Side-chain changes in a minibinder against YtxJ

The target is YtxJ, a redox-active protein of the bacillithiol system, from Bacteroidota. The site is a largely helical surface, with nonpolar side chains in the middle and charged ones around the edge.

Target sequence: MGLFDKMFSSEKKQEKEEKSVTPWIDLNSMAQLDQLEERSKERTVAILKHSTTCGISRMVLKMFESDYNLDENEPIDLYFLDLRAHRDISNAIAERLRVKHESPQLIVLKNGEVVHHSSHQAISADKLKELI

Starting binder, 73 residues: SEDEEDLIEFFAKFYDAFREMQEELERMKKRIEESDEEEGEERKRAYEIQKKLAEKLFEKMFRKYLKRKRERQ

Co-folded model of the target and the binder:
């Protein structure tokens, strides 16, 4: 019996999953987007753009949540954007922040400026510690 | 063995996402086979891009496992 057989068999027994403690704020309105520049003057603003129907995006999300280790006192607002539900917000982000759209994509703002953006396998929660 | 159980526990978090990536690639392959030559070439390019991304994510996941294992020793 190979290791892969054991890995896939045990997937049916993973009822004790770790709960995500990632403090997501849903980005679901243009009004929220209009406010992000001002909020970024007091707190780091991070936006993770995610497609719910894409396995690559789901893998990146799972890895991001697994690596997220900032405590709740850190001065960061972490936004989640569902690209399927909010194409208008996604388009506005690319236009206003002048960042080429990618999916998935992490964008980080400080003091009204984009200080970091990354996509796909480059996305890492560890990067947030460097930017806050 | 402990090593096998540790590996299985680590990968279990990502199994559903990994299967979705594999299923997406299989669907893309089938669409290539169903396409005429012109459409097939465009879909083949998209497939190769997606496949490369999936491979890089798997490599990243495995590197995270190795790093975690080293830190526990």
């Amino acid at each position: 019996m190979g290791l892969f057989d054991k890995m896939f068999s045990s997937e049916k027994k993973q009822e004790k999953e770790e709960k995500s403690v990632t403090p997501w704020i849903d980005l679901n309105s243009m009004a929220q987007l209009d406010q992000l520049e001002e909020r970024s003057k007091e707190r780091t603003v991070a936006i993770l753009k995610h497609s719910t129907t894409c396995g690559i995006s789901r893998m990146v999300l799972k890895m991001f949540e697994s690596d997220y280790n900032l405590d709740e006192n850190e001065p960061i607002d972490l936004y989640f954007l569902d690209l399927r539900a909010h194409r208008d917000i996604s388009n506005a982000i690319a236009e206003r922040l002048r960042v080429k759209h990618e999916s998935p994509q992490l964008i980080v703002l400080k003091n009204g400026e984009v200080v970091h953006h990354s996509s796909h396998q480059a996305i890492s929660a560890d990067k947030l510690k460097e930017l806050i | 063995s402990e090593d096998e159980e540790d590996l299985i526990e680590f990968f279990a978090k990502f199994y559903d996402a990994f299967r979705e990536m594999q299923e997406e690639l299989e669907r893309m392959k089938k669409r290539i086979e169903e396409s005429d030559e012109e459409e097939g070439e465009e879909r083949k390019r998209a497939y190769e891009i997606q496949k490369k991304l999936a491979e890089k994510l798997f490599e990243k996941m495995f590197r995270k496992y190795l790093k975690r294992k080293r830190e526990r020793q």

None of these binders has been made or assayed, so all structures and effects on binding are predictions.

One target helix runs through the site, presenting Ile56, Met59, Val60 and Met63, bordered by Arg58, Lys62 and Asp67. Nearby lie the target's N-terminal helix, with Leu3, Lys6, Met7 and Phe8, and its loop from His120 to Ser124. The binder's first helix meets the N-terminal and central helices, while its second meets the central helix and the loop. Each variant is made from, and compared with, the best design so far, called the working design.

1. Ile8Phe with Lys60Phe scores far below the starting design. In the binder's first helix, Ile8 rests against target Lys6. In the second, Lys60 lies along target Met63 and Gln121 and hydrogen-bonds to the backbone of Gln121 and Ile123. A phenyl ring cannot make those bonds, and it adds bulk at both positions. The variant cannot be placed reliably on the target, and either mutation could be responsible.

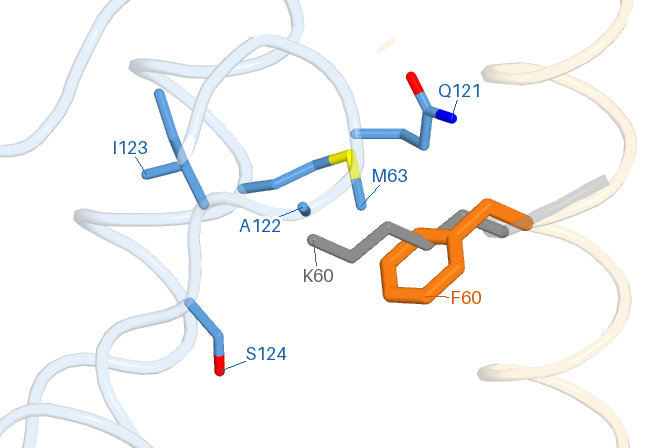
Lys60Phe, with the old side chain in gray, the new one in orange, and target Met63 and Gln121 to Ser124 in blue. These views use one predicted model apiece and draw its polar contacts as dashes; the text goes by what most predictions agree on, which may be fewer bonds.

2. Lys13Gln with Tyr15Ala scores about level with the working design and is not kept. Binder Lys13 only grazes the target, and glutamine does likewise near target Lys62 and Ser66. Binder Tyr15 leans on target Phe8 and Glu11, whereas alanine finds no lasting partner. Binder Phe58 now reaches target Phe8, which may make up for the missing ring.

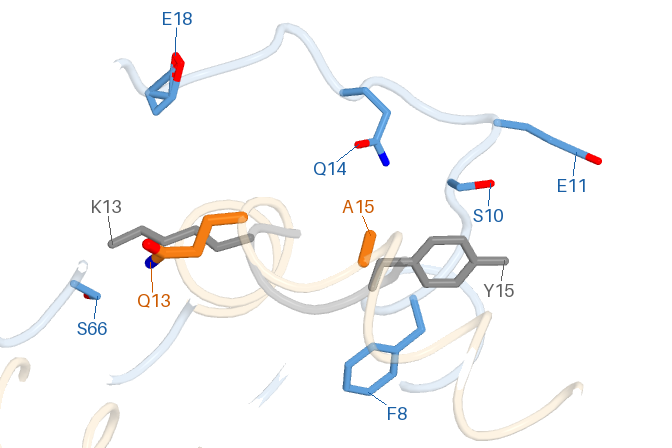
Tyr15Ala and Lys13Gln, with target Phe8, Glu11, Gln14, Glu18 and Ser66.

3. Phe14Leu with Lys64Arg is far inferior by the score. Binder Phe14 covers Met59, Lys62 and Met63 of the target's central helix, and binder Lys64 touches target Met63 while forming a salt bridge with Asp67. Both mutations look conservative, but leucine offers less surface than a ring and arginine ends in a broader charged group. No dependable binding mode emerges, so their effects cannot be separated.

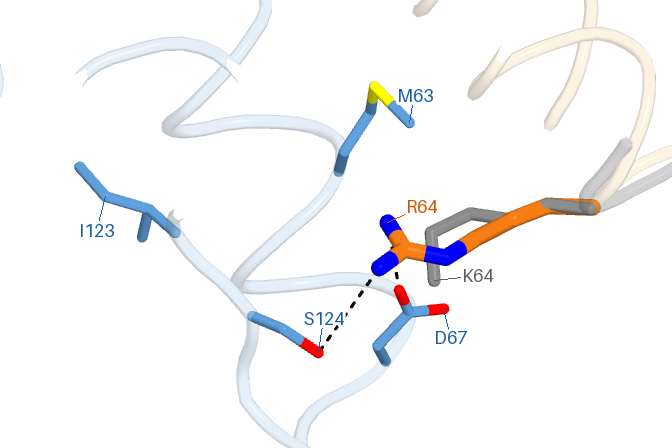
Lys64Arg, with target Met63, Asp67, Ile123 and Ser124.

4. Tyr15Ala alone scores below the working design. The contacts with target Phe8 and Glu11 go, and the alanine merely brushes target Gln14 and Glu17. The binder shifts, losing its Glu4 salt bridge to target Lys6, its Phe14 contact with Met59 and its Gln50 contact with Ile56. Binder Phe18 and Leu25 pick up target Met7 and Phe4, but binder Asp16 comes close to the like charge of target Glu17. The shift is a plausible cause, though the contacts do not show why the same mutation is tolerated alongside Lys13Gln.

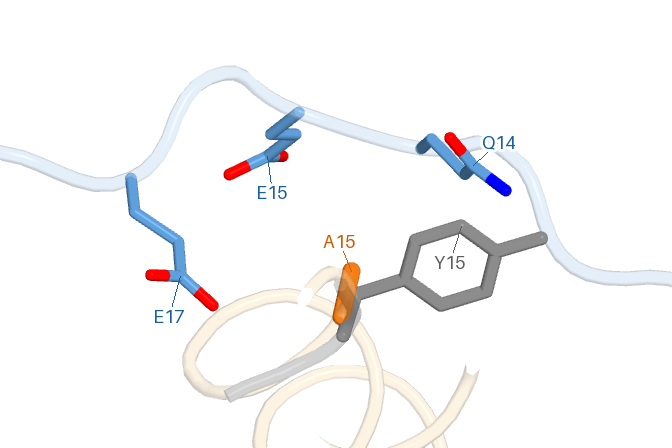
Tyr15Ala, with the old binder laid onto the new pose beside target Gln14, Glu15 and Glu17.

5. With Tyr15Arg, the modelled interface deteriorates. Arginine gives up the tyrosine's contacts with target Phe8 and Glu11 and only skims the target from Lys12 to Glu15. The binder again shifts, and its Glu4, Phe14 and Gln50 lose the same interactions as with alanine. In this design the ring may help settle the binder against the target's N-terminal region, a job for which side-chain length alone seems insufficient.

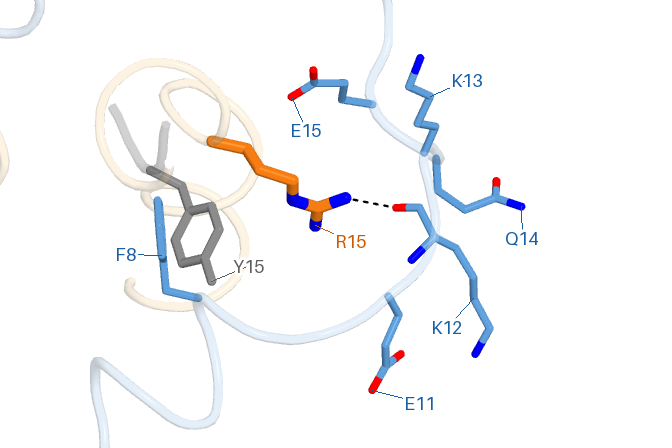
Tyr15Arg, with target Phe8 and Glu11 to Glu15.

6. Leu57Asn with Lys60Leu scores far below the working design. Binder Leu57 sits at the heart of the site, among target Ile56, Met59, Val60 and Gln121. The pair puts a polar amide on that mostly greasy surface and removes the amine with which binder Lys60 bonds to the target loop. Either could be costly, and the modelled placement is too uncertain to tell them apart.

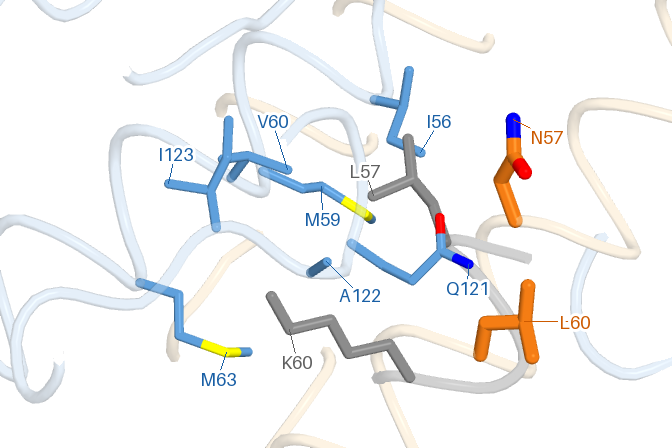
Leu57Asn and Lys60Leu, with target Ile56, Met59, Val60, Met63 and Gln121 to Ile123.

7. Glu4Asp leaves the score essentially unchanged and is not carried forward. Binder Glu4, near the start of the first helix, touches target Leu3 and Lys6 and forms a salt bridge with the lysine. Aspartate, one methylene shorter, keeps only the Leu3 contact. This ion pair probably contributes little, as is common at the edge of an interface, where water competes for both charges.

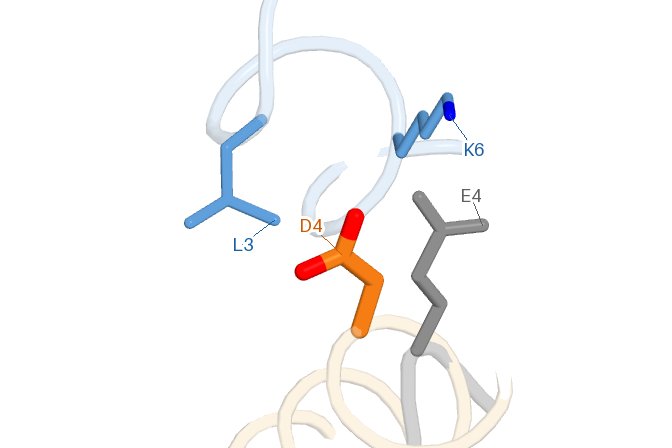
Glu4Asp, with target Leu3 and Lys6.

8. Lys64Met is far superior by the score and becomes the working design. Methionine keeps the contact with target Met63 and gives up the salt bridge to Asp67. Elsewhere, binder Leu57 gains target Met63 and binder Lys67 pairs with target Asp126, while binder Tyr15 and Phe18 lose target Glu11 and Met59, respectively. A likely reading is that position 64 belongs to the nonpolar patch around target Met63, where a flexible, uncharged chain can lie without the cost of stripping water from a charge.

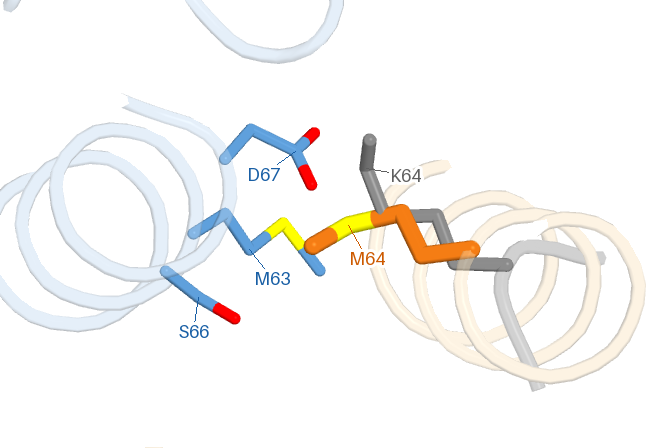
Lys64Met, with target Met63, Ser66 and Asp67.

9. With Leu57Tyr, the modelled interface deteriorates sharply. Tyrosine retains the leucine's target partners, Ile56, Met59, Val60, Met63 and Gln121, and adds His120 and a hydrogen bond to the Gln121 backbone. Binder Phe18 and Phe58 gain target Met59 and Met7, but binder Met61 loses Met59, and binder Asp16 approaches the like-charged target Glu15. These contacts do not readily explain so large a drop. The bigger, hydroxyl-bearing ring may fit poorly in a space that suits leucine.

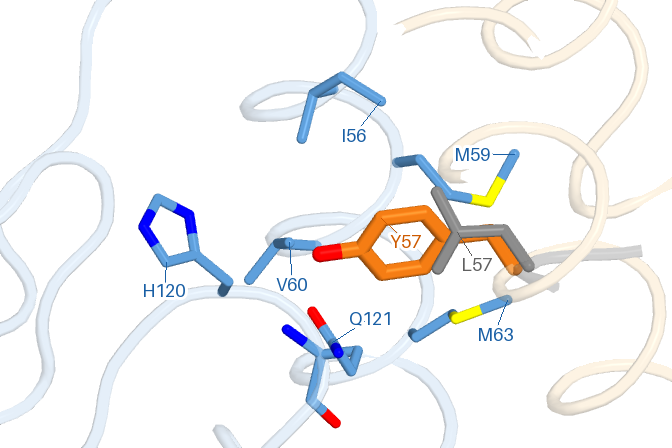
Leu57Tyr, with the old binder laid onto the new pose beside target Ile56, Met59, Val60, Met63, His120 and Gln121.

10. Met64Asp scores far below the working design. Methionine lies against target Met63, whereas with aspartate the binder has no well-defined position on the target. A short carboxylate would cover the nonpolar surface poorly and could be repelled by target Asp67. That agrees with the idea that this position is better off uncharged.

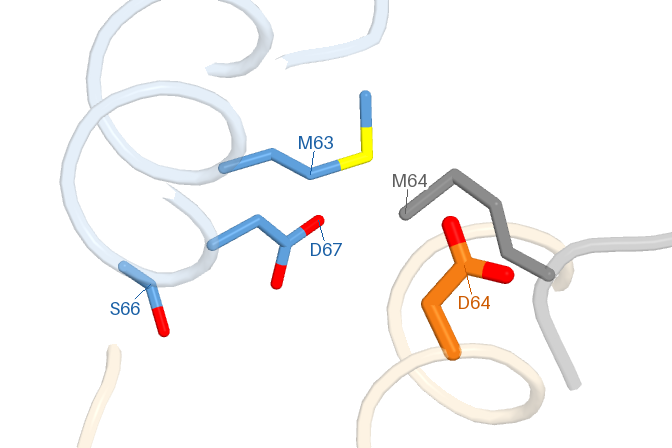
Met64Asp, with target Met63, Ser66 and Asp67.

11. Ala17Val with Arg31Ala is comparable by the score, and neither is kept. Binder Ala17 touches target Arg58, Met59 and Lys62. Valine keeps Arg58 and Met59, while target Lys62 forms a salt bridge with binder Asp16, so small gains and losses may cancel. Binder position 31 has no persistent contact with the target as either arginine or alanine.

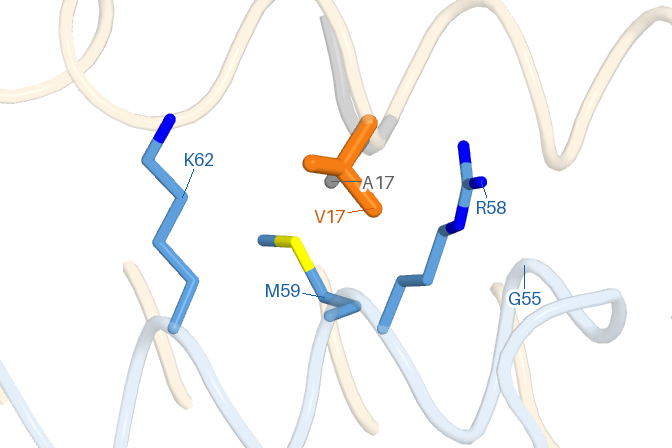
Ala17Val, with the old binder laid onto the new pose beside target Gly55, Arg58, Met59 and Lys62.

12. Phe14Leu with Glu20Ala is far inferior by the score. Leucine still reaches target Lys62 and Met63 but lets go of Met59. Binder Glu20 lies against target Arg58 in a salt bridge, which alanine reduces to a glancing contact. Binder Leu57 also loses target Met63, although binder Phe10 gains Ser66. Both mutations thin the coverage of the target's central helix, so either may account for the loss.

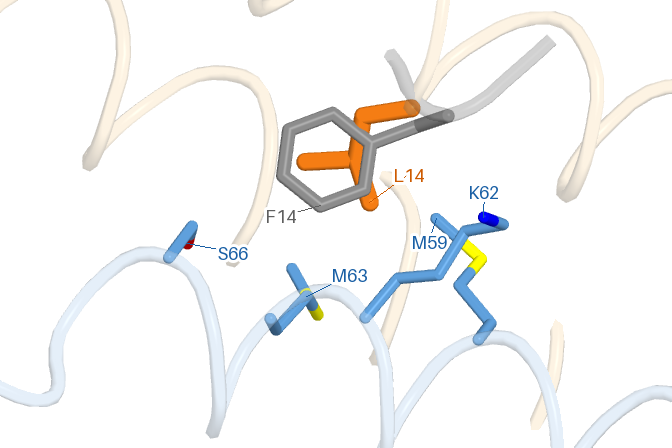
Phe14Leu, with target Met59, Lys62, Met63 and Ser66.

13. With Phe14Ile and Lys60Asn, the modelled interface deteriorates greatly. Isoleucine keeps only target Lys62, leaving Met59 and Met63. Asparagine still bonds to the backbone of target Gln121 but loses the Ile123 bond and the Met63 contact. Binder Phe18 regains target Met59, to little apparent benefit. Both new side chains seem too short to span what the old ones do.

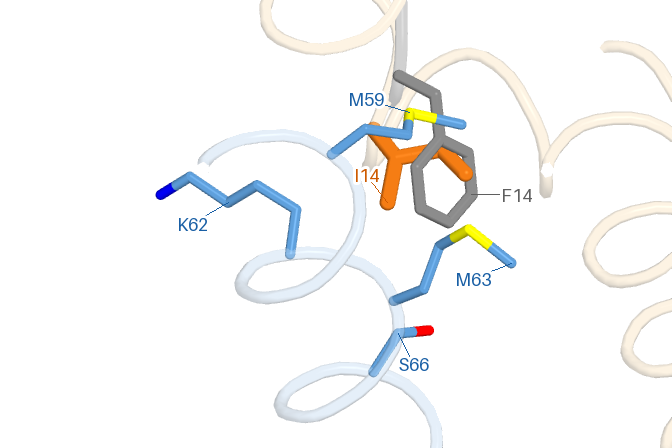
Phe14Ile, with target Met59, Lys62, Met63 and Ser66.

14. Ala17Ile with Leu53Ile scores above the working design, and both are carried forward with Lys64Met. Binder Ile17 meets the same target residues as alanine, Arg58, Met59 and Lys62, with more hydrocarbon to lay against them. In the second helix, Ile53 keeps the leucine's contact with target His120 and adds Ile56. Binder Phe18 gains target Met59 as binder Met61 loses it, and binder Phe58 gains target Met7 and Phe8. Fuller nonpolar packing is a reasonable explanation, but neither mutation can be credited alone.

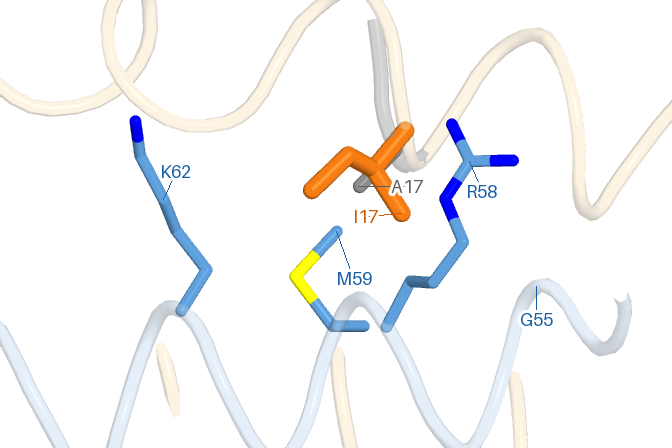
Ala17Ile, with the old binder laid onto the new pose beside target Gly55, Arg58, Met59 and Lys62.

15. Tyr15Met scores on a par with the new working design and is not adopted. By now binder Tyr15 makes only a faint contact with target Met7. Methionine settles against target Phe8, as does binder Phe18, while binder Phe11 and Phe58 lose that ring and binder Met61 gains target Met63. This looks like an even exchange of nonpolar partners.

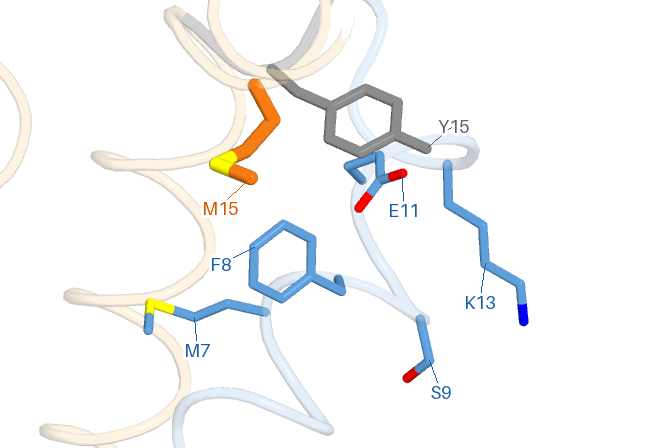
Tyr15Met, with target Met7, Phe8, Ser9, Glu11 and Lys13.

16. Ala54Val makes no appreciable difference to the score, so the alanine stays. That alanine, in the binder's second helix, has no regular target partner, while valine reaches target Ile56. Meanwhile binder Leu57 loses target Val60 and binder Phe58 loses Met7. The added contact may simply come at its neighbours' expense.

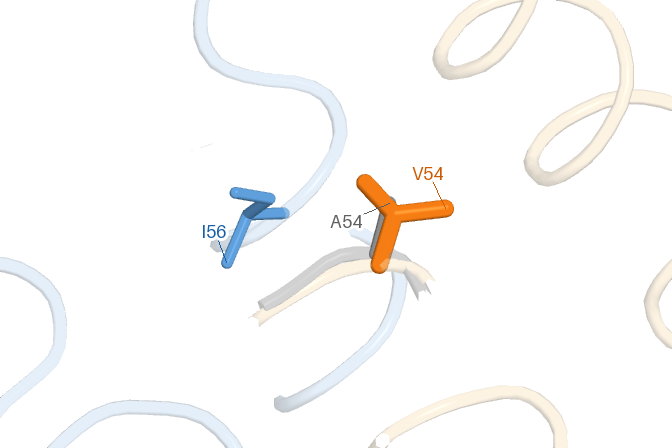
Ala54Val, with target Ile56.

17. Lys60His scores far below the working design. Histidine preserves the contact with target Met63 but loses the hydrogen bonds to the backbone of Gln121 and Ile123. With no accompanying mutation, this is direct evidence that the lysine matters in the model. Its long chain probably carries the amine past the methionine to the loop's carbonyl oxygens, which a shorter, stiffer imidazole cannot manage. The poor variants containing phenylalanine, leucine or asparagine here fit the same reading.

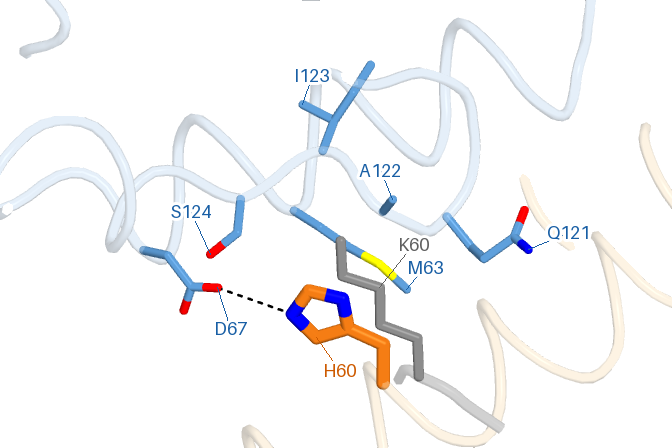
Lys60His, with target Met63, Asp67 and Gln121 to Ser124.

18. Lys13Glu with Lys56Ala is about equal by the score and is not retained. Binder Lys13 scarcely meets target Lys62, and glutamate comes into fuller contact with it, though without a salt bridge. At binder position 56, alanine still touches target Gln121 as lysine does. Neither lysine's charge appears important, unless the two effects offset each other.

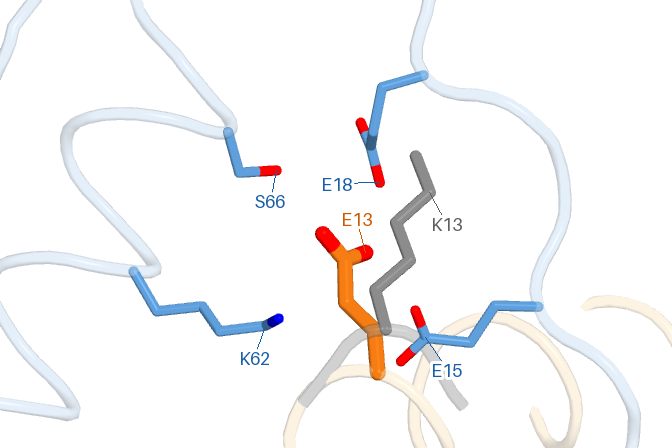
Lys13Glu, with target Glu15, Glu18, Lys62 and Ser66.

19. Lys13Glu with Phe14His is far inferior by the score. Binder position 13 stays at the fringe of target Lys62. Histidine at 14 keeps Lys62 but loses target Met59 and Met63. The start of the first helix also loosens, with binder Glu4 and Leu7 leaving target Leu3 and the salt bridge to Lys6 breaking. Since Lys13Glu is tolerated alongside Lys56Ala, Phe14His is the likelier cause, presumably because a smaller, polar ring is a poor partner for the methionines.

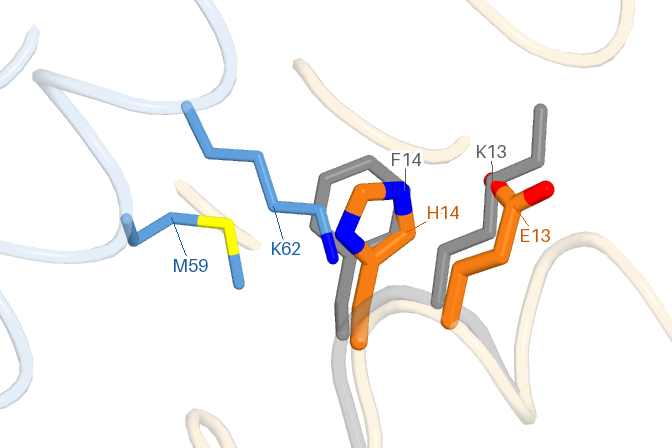
Phe14His and Lys13Glu, with the old binder laid onto the new pose beside target Met59 and Lys62.

The best design overall is variant 14, carrying Ala17Ile, Leu53Ile and Lys64Met. It scores far above the starting design, and its interface is predicted with confidence.

Final binder sequence: SEDEEDLIEFFAKFYDIFREMQEELERMKKRIEESDEEEGEERKRAYEIQKKIAEKLFEKMFRMYLKRKRERQ

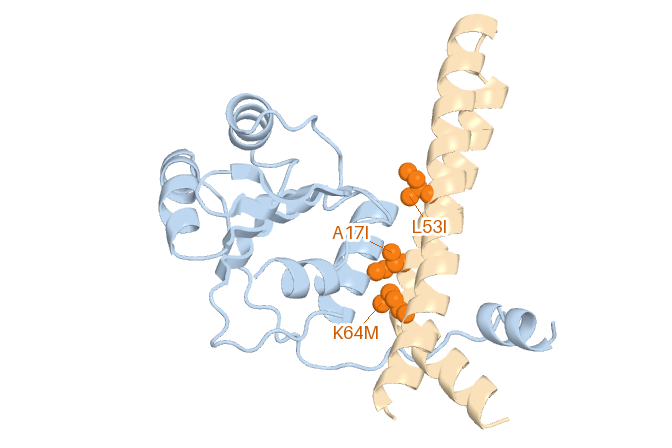
The whole final complex, with the target in pale blue, the binder in pale orange and the side chains changed by Ala17Ile, Leu53Ile and Lys64Met as orange spheres.

The predictions favor a binder that covers the target's Ile56, Met59, Val60 and Met63 with well-fitted nonpolar side chains. On the binder's second helix, that means leucine at 57 and a flexible, uncharged residue at 64, where methionine gives the largest gain. On the first helix it means phenylalanine at 14, spanning target Met59 and Met63, although every replacement there comes with a second mutation. Isoleucines at binder positions 17 and 53 help as a pair. The clearest polar requirement is binder Lys60, which reaches the backbone of target Gln121 and Ile123.

Around this core, binder Leu7, Ile8, Phe11 and Phe58 cover the target's N-terminal helix, and binder Glu4, Glu20, Lys67 and Arg68 pair with target Lys6, Arg58, Asp126 and Asp67, respectively. The substitutions tried at binder positions 4, 13, 31, 54 and 56 can be accommodated without gain. Position 15 accepts methionine in the improved design, while alanine or arginine alone unsettles the starting one.

The predictions disfavor a charge at binder position 64, a bulky or polar residue at 57, a smaller or more polar one at 14, and every tested replacement of Lys60. Extra contacts are no guarantee of a better modelled interface, and a salt bridge can be worth giving up when a nonpolar side chain suits the surface better.